# Side-chain swaps in a minibinder against methylglyoxal synthase

The target is methylglyoxal synthase from Rhizobium etli. The site is a patch of helices and loops where hydrophobic side chains lie among charged residues and exposed backbone.

Target sequence: MAGSKCLALIAHDQKKDDMAAFARANQELLSRWKIVATGTTGGRVLDAAPDLDVTRLKSGPLGGDQQIGALISTGEVDALIFFVDPLTPMPHDVDVKALMRLAIVYDIPMALNHATAIKLLPTLEA

Starting minibinder: HFPPAAYRQLMIEQADEFFNVFKERFPGDVSDEIVRQFRRHRQGIARSGTIREFNRALAAFMDWYFRLVARFQ

The two are predicted to dock like this:
Amino acid sequence: MAGSKCLALIAHDQKKDDMAAFARANQELLSRWKIVATGTTGGRVLDAAPDLDVTRLKSGPLGGDQQIGALISTGEVDALIFFVDPLTPMPHDVDVKALMRLAIVYDIPMALNHATAIKLLPTLEA
Amino acid sequence: HFPPAAYRQLMIEQADEFFNVFKERFPGDVSDEIVRQFRRHRQGIARSGTIREFNRALAAFMDWYFRLVARFQ
Repeated sequence: MAGSKCLALIAHDQKKDDMAAFARANQELLSRWKIVATGTTGGRVLDAAPDLDVTRLKSGPLGGDQQIGALISTGEVDALIFFVDPLTPMPHDVDVKALMRLAIVYDIPMALNHATAIKLLPTLEA
Repeated sequence: HFPPAAYRQLMIEQADEFFNVFKERFPGDVSDEIVRQFRRHRQGIARSGTIREFNRALAAFMDWYFRLVARFQ
């Protein structure tokens, strides 16, 4: 079923393999969404699940997180899955605090790790 | 009306998972004070009565968590 709702996918560098595995394992559910993703994350998702409807934005260091934030603020993103590295927040990794605050302000459900994402995704209507 | 009760519970479980990662990585550094700080943040998420309070509690937890991890890197 082709839905009109948009899911944003982001992962810190050390979580991109986990995001790819998540996309492969959940491609039936994910196929119901239009997906926007930061450039490298989107590439890894498409490598793992090539039939997903993914629009690749800029990479995180080149402003991809700001592009997702803009889409959230204009009502174009309906859910956020952002795999955050819980141990090594790097200066070049996407700022989790800023993006999380936007998702919260605009009432967008979010998951910040794989375990939460597998529980959240089936509850959402694409 | 957002967040529903199920989403609040999911956010509490997510906070537990982040703290479990810290405890596993730095087991010798899990002081009684750090446990008390975590419990206060967890209660903030669980007991928030408005969307604004809930949002503030989530943001406060993540800010606290990353400051905690940075202290022991």

Structures and binding effects alike are predictions from modelled interfaces, not measurements. Each design is built on the parent sequence, meaning the best one so far. The helical binder has 73 residues, so every higher residue number below belongs to the target.

## Design 1: Gln14His + Asn55Tyr

Gln14, in the binder's first helix, hydrogen-bonds to the target's Leu112 backbone and to Thr116. Asn55, in the third helix, rests on Ile104. The variant is predicted to bind far worse.

His14 keeps those hydrogen bonds and Tyr55 still meets Ile104, but the binder's Tyr7 loses Pro109, Leu120 and its bond to the Met110 backbone. Added bulk may displace Tyr7, though neither swap is tested alone.

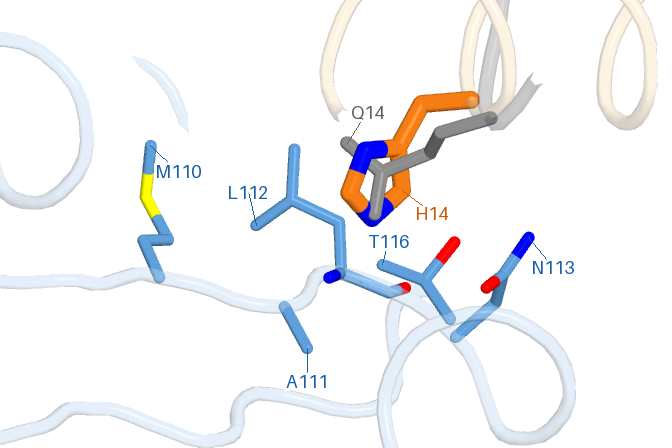
Gln14His near target Leu112 and Thr116, with the old side chain gray, the new one orange and target residues blue. In every panel, a dashed line is a polar contact in that particular model; the description keeps to bonds found in a majority of the models.

## Design 2: Gln14Met + Phe66Met

Methionine replaces both the hydrogen-bonding Gln14 and the third helix's Phe66, which lies against target Val84, Pro86 and Val96. Computed binding strength is far lower than for the parent sequence.

The modelled complex is too uncertain to read new contacts from. Giving up a polar anchor and an aromatic ring together is a plausible cause.

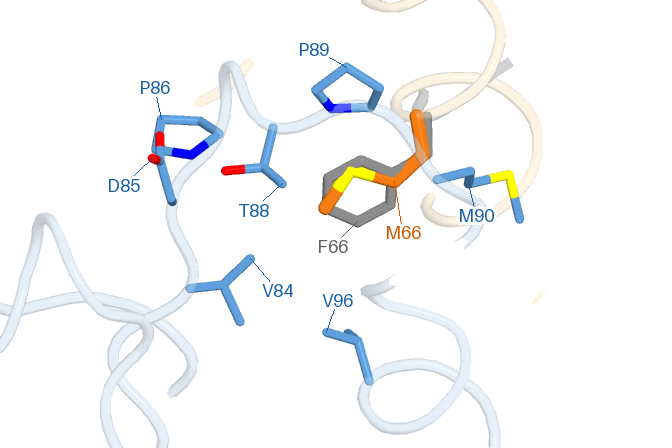
Phe66Met among target Val84, Pro86 and Val96.

## Design 3: Leu10Met + Phe18Val

In the first helix, Leu10 touches target Lys119 and Leu120, while Phe18 covers Val84, Pro86 and Leu112. With these swaps, predicted binding worsens.

Met10 keeps the same partners, whereas Val18 only grazes Pro86. Valine is probably too short to fill the ring's space, although the methionine could also contribute.

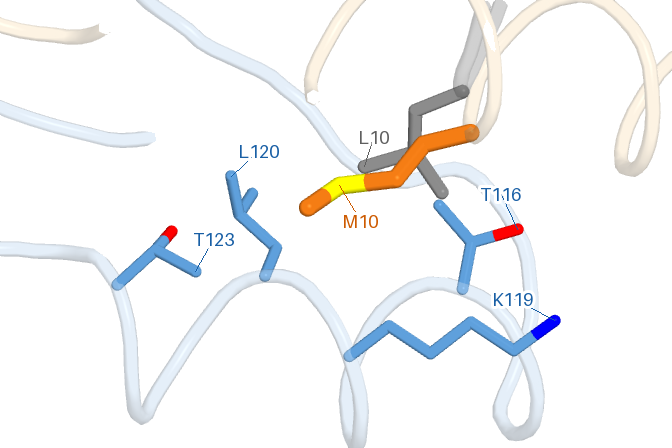
Leu10Met beside target Lys119 and Leu120.

## Design 4: Phe2Ile + Glu13Trp

Phe2, in the binder's opening loop, lies on target Asp107, Ile108 and Pro109. Glu13, in the first helix, forms a salt bridge with Lys119. Placed in the parent sequence, the swaps leave modelled binding about where it was.

Ile2 moves to Thr123, and Trp13 spreads over Ala115, Thr116 and Lys119. That packing may offset the loss of the salt bridge and of the hydrogen bonds from the binder's Glu17.

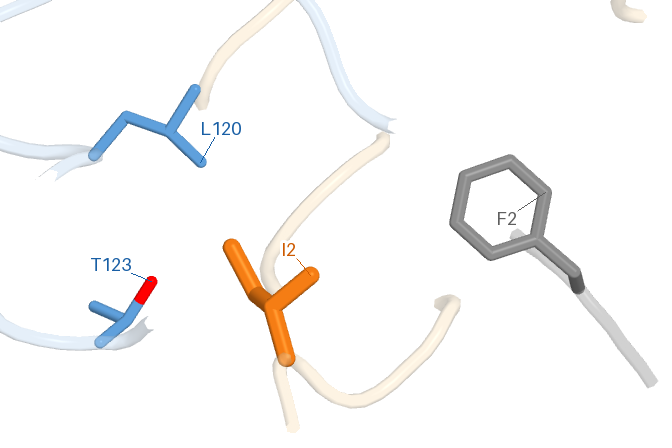
Phe2Ile near target Leu120 and Thr123, with the old binder overlaid on the new pose.

## Design 5: Glu13Asp + Glu17Asp

Two acids in the first helix each shorten by a carbon: Glu13, paired with target Lys119, and Glu17, hydrogen-bonded to Asn113 and Thr116. Predicted affinity increases, and this becomes the parent sequence.

Asp13 scarcely reaches Lys119, and Asp17 keeps only the bond to Asn113, so the contacts do not explain the gain. Shorter side chains may give up less freedom on binding.

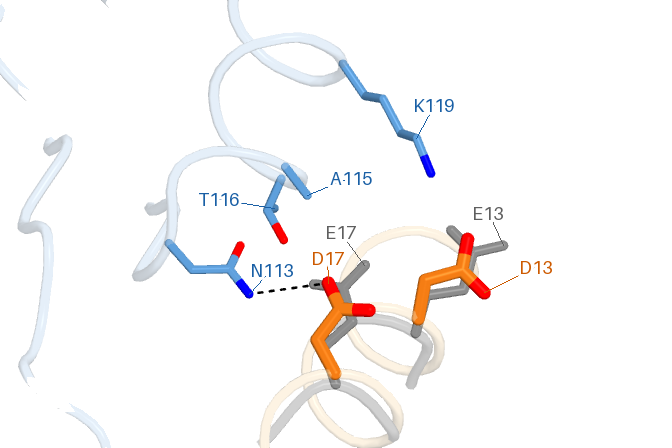
Glu13Asp and Glu17Asp facing target Asn113, Thr116 and Lys119.

## Design 6: Arg25Val + Val69Asn

Arg25 in the first helix and Val69 in the third both lean on target Leu87. The swaps render the binder neither more nor less potent in the prediction.

Val25 still touches Leu87, and Asn69 hydrogen-bonds to the Pro86 backbone. This loop seems to accept a polar contact in place of a greasy one.

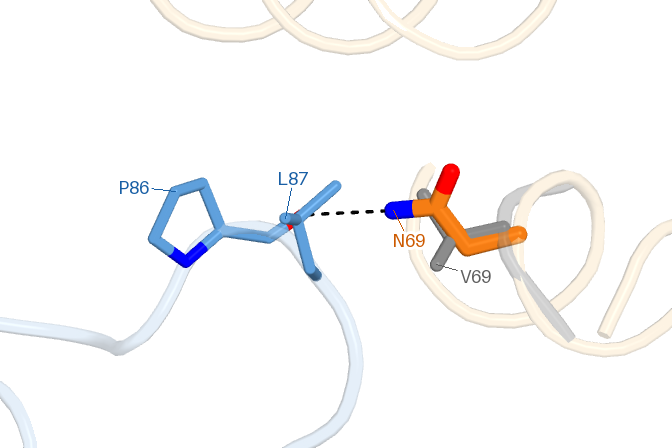
Val69Asn beside target Pro86 and Leu87.

## Design 7: Leu58Met

Leu58, in the third helix, brushes target Met100 and Met110. The Leu58Met variant is expected to bind about equally well.

Met58 makes only light contact with Met100. Exchanging similarly sized hydrophobic side chains probably matters little where the fit is loose.

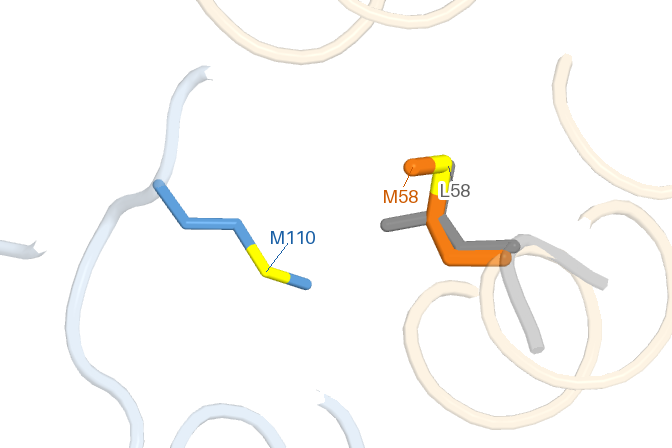
Leu58Met near target Met110.

## Design 8: Gln14Leu

Gln14, bonded to the target's Leu112 backbone and Thr116, now changes alone. Modelled binding strength falls far below that of the parent sequence.

Leu14 touches Leu112 and Asn113, but its side chain cannot hydrogen-bond. The binder's Asp17 also loses Asn113, and Phe18 loses Leu112. The glutamine amide appears both to satisfy the target's polar groups and to keep its neighbours seated.

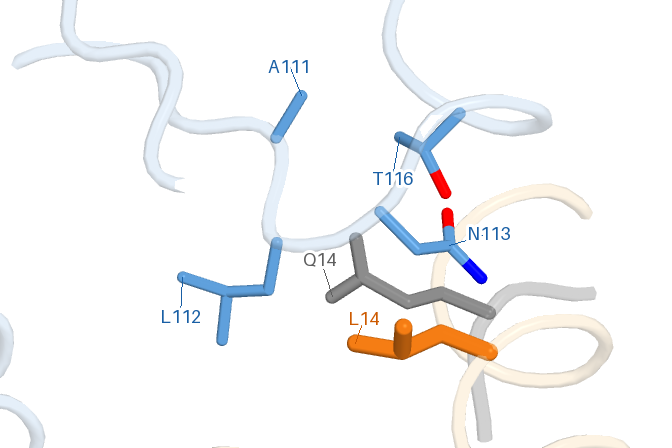
Gln14Leu against target Leu112, Asn113 and Thr116.

## Design 9: Ala59Tyr

Ala59, in the third helix, only just reaches target Met100 and Ile104. With tyrosine here, predicted binding improves slightly, and the swap is carried forward.

Tyr59 lies against Lys97 and Arg101 and hydrogen-bonds to the arginine. The ring likely spans a gap that alanine leaves open, meeting the long carbon stems of these basic residues.

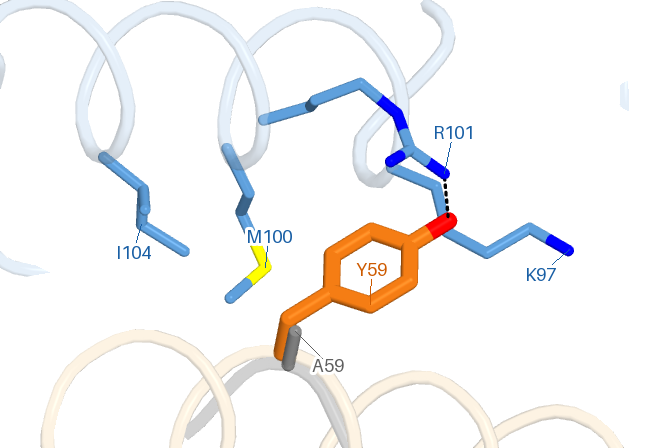
Ala59Tyr facing target Lys97, Met100, Arg101 and Ile104.

## Design 10: Phe2Val

This swap removes the loop's aromatic ring from target Asp107, Ile108 and Pro109. In the parent sequence, it leaves computed binding essentially unchanged, and the parent stays as it is.

Val2 finds no lasting partner on the target, which suggests that the ring contributes little despite its contacts.

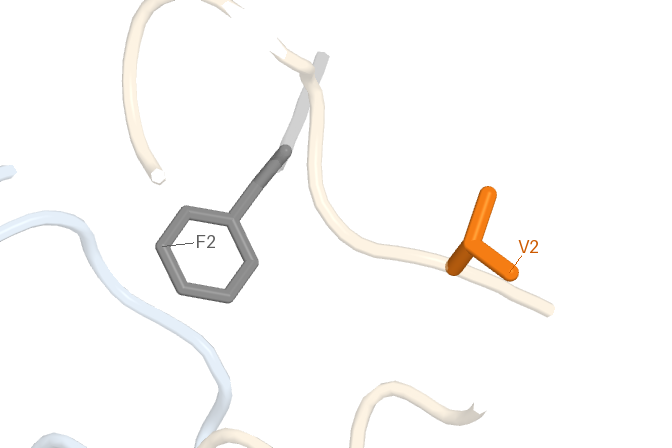
Phe2Val with the old binder overlaid on the new pose and no target residue near enough to draw.

## Design 11: Phe2Val + Ala6Thr

Phe2 again gives up its place on target Asp107, Ile108 and Pro109, now alongside a swap at Ala6, a first-helix residue with no stable target contact. Predicted affinity rises, and both swaps enter the parent sequence.

Val2 settles on Pro109 and Leu120, while Thr6 skims Thr123. Since Phe2Val alone is neutral, the threonine seems to make the difference, by itself or by helping to seat the valine.

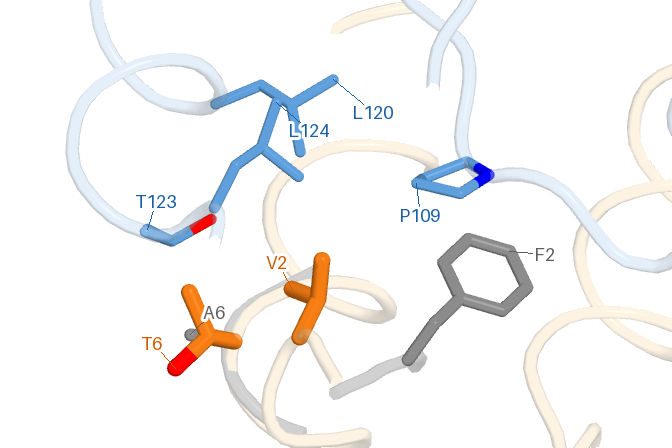
Phe2Val and Ala6Thr near target Pro109, Leu120 and Thr123, with the old binder overlaid on the new pose.

## Design 12: Leu10Ser + Asn55Trp

Leu10 rests on target Lys119 and Leu120. In this parent, Asn55 hydrogen-bonds to the backbone of Ala103 and Ile108 and touches Ile104 and Met110. The swaps are predicted to make the binder far less potent.

Ser10 hardly meets the target, and Trp55 trades the backbone bonds for packing against Arg101 and Ile104. The binder's Tyr7 is dislodged much as in design 1, hinting that a large ring at 55 crowds it. Losing the leucine may also hurt.

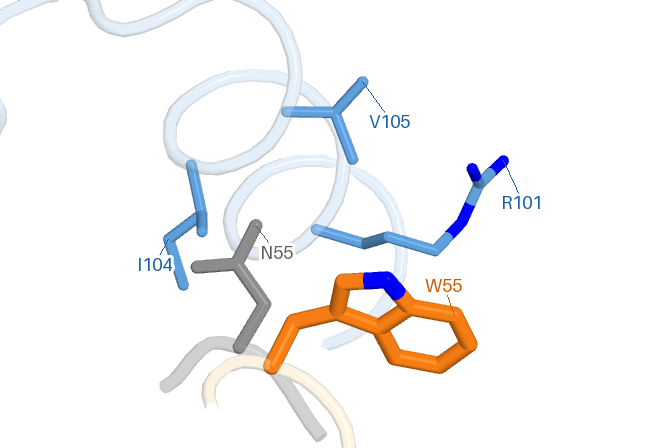
Asn55Trp near target Arg101, Ile104 and Val105, with the old binder overlaid on the new pose.

## Design 13: Val2Ile + Gly44Ala

Val2 sits on target Pro109 and Leu120, while Gly44, in the second helix, has no regular contact with the target. The variant probably binds worse, though the prediction is uncertain.

Ile2 shifts to Thr123, Ala44 gains no partner, and the binder's Gln73 loses its bond to the Leu87 backbone. Other contacts form, so no clear cause emerges.

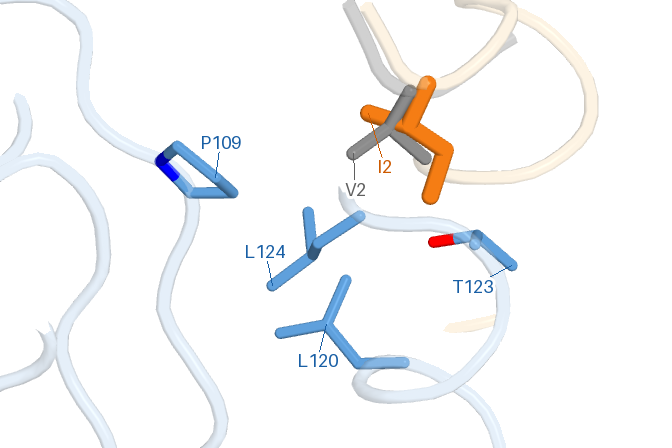
Val2Ile among target Pro109, Leu120 and Thr123.

## Design 14: Thr6Tyr + Val69Trp

Thr6 lightly touches target Thr123, and Val69 fits against Leu87 and Pro89. Computed binding strength is lower than for the parent sequence.

Tyr6 bonds to the Lys119 backbone and meets Thr123. Trp69 covers Pro86 and Leu87, but the binder's Val21 loses both and Phe18 loses Pro86. The tryptophan may be pushing the first helix off this loop.

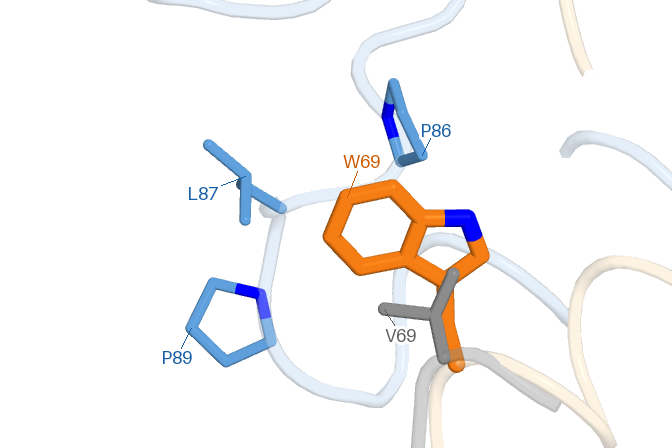
Val69Trp against target Pro86, Leu87 and Pro89.

## Design 15: Val21Ala + Tyr59Ala

Val21, in the first helix, contacts target Pro86 and Leu87, while Tyr59 now lies across Lys97, Met100 and Ile104. With both trimmed to alanine, modelled binding worsens.

Ala21 keeps only Pro86, and Ala59 just grazes Ile104. Lost packing is the likely reason, consistent with design 9, although each swap's share is unknown.

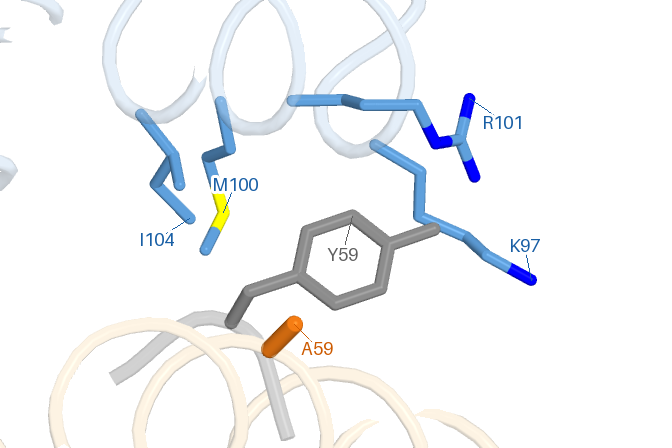
Tyr59Ala opposite target Lys97, Met100 and Ile104.

## Design 16: Asp13Gln + Phe66Asn

Asp13 is in faint contact with target Lys119, and Phe66 nestles among Val84, Pro89, Asp93 and Val96. These swaps shift predicted binding unfavorably.

Gln13 hydrogen-bonds to Lys119 and Asn66 to Asp93, but the ring's hydrophobic contacts vanish, and the binder's Asp63 ends up near the like-charged Asp93. The new bonds apparently cannot cover those costs.

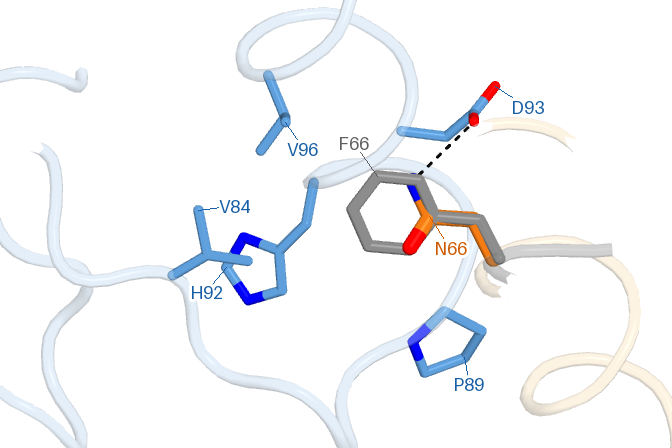
Phe66Asn among target Val84, Pro89, Asp93 and Val96.

## The resulting sequence

The best overall is design 11, which carries Phe2Val + Ala6Thr + Glu13Asp + Glu17Asp + Ala59Tyr and is predicted to bind far better than the start.

Final minibinder: HVPPATYRQLMIDQADDFFNVFKERFPGDVSDEIVRQFRRHRQGIARSGTIREFNRALYAFMDWYFRLVARFQ

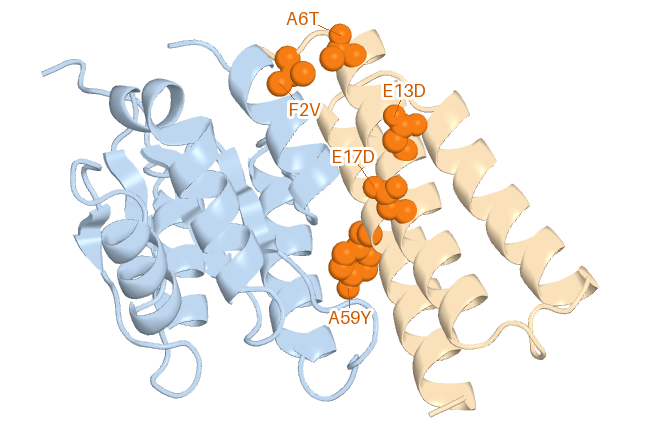
The final complex, with the target pale blue, the binder pale orange and side chains that differ from the start as orange spheres.

## What this target wants

The predictions favor hydrophobic packing from the first and third helices, pinned by hydrogen bonds to the target's backbone. The clearest case is the binder's Gln14, whose amide meets Leu112 and Thr116. Tyr7 and Asn55 also bond to backbone in the final model. Paired swaps suggest keeping Phe18, Val21 and Phe66 on the target loop from Val84 to Pro89, and a hydrophobic residue at 10 against Leu120.

They also favor tyrosine at 59, by a slight margin, along with aspartates at 13 and 17 together, and Val2 paired with Thr6. Positions 25 and 58 tolerate the swaps tried.

The changes to avoid are replacing Gln14 and, on the evidence of paired swaps, shrinking the phenylalanines at 18 and 66 or placing large rings at 55 or 69, where they appear to displace neighbouring contacts.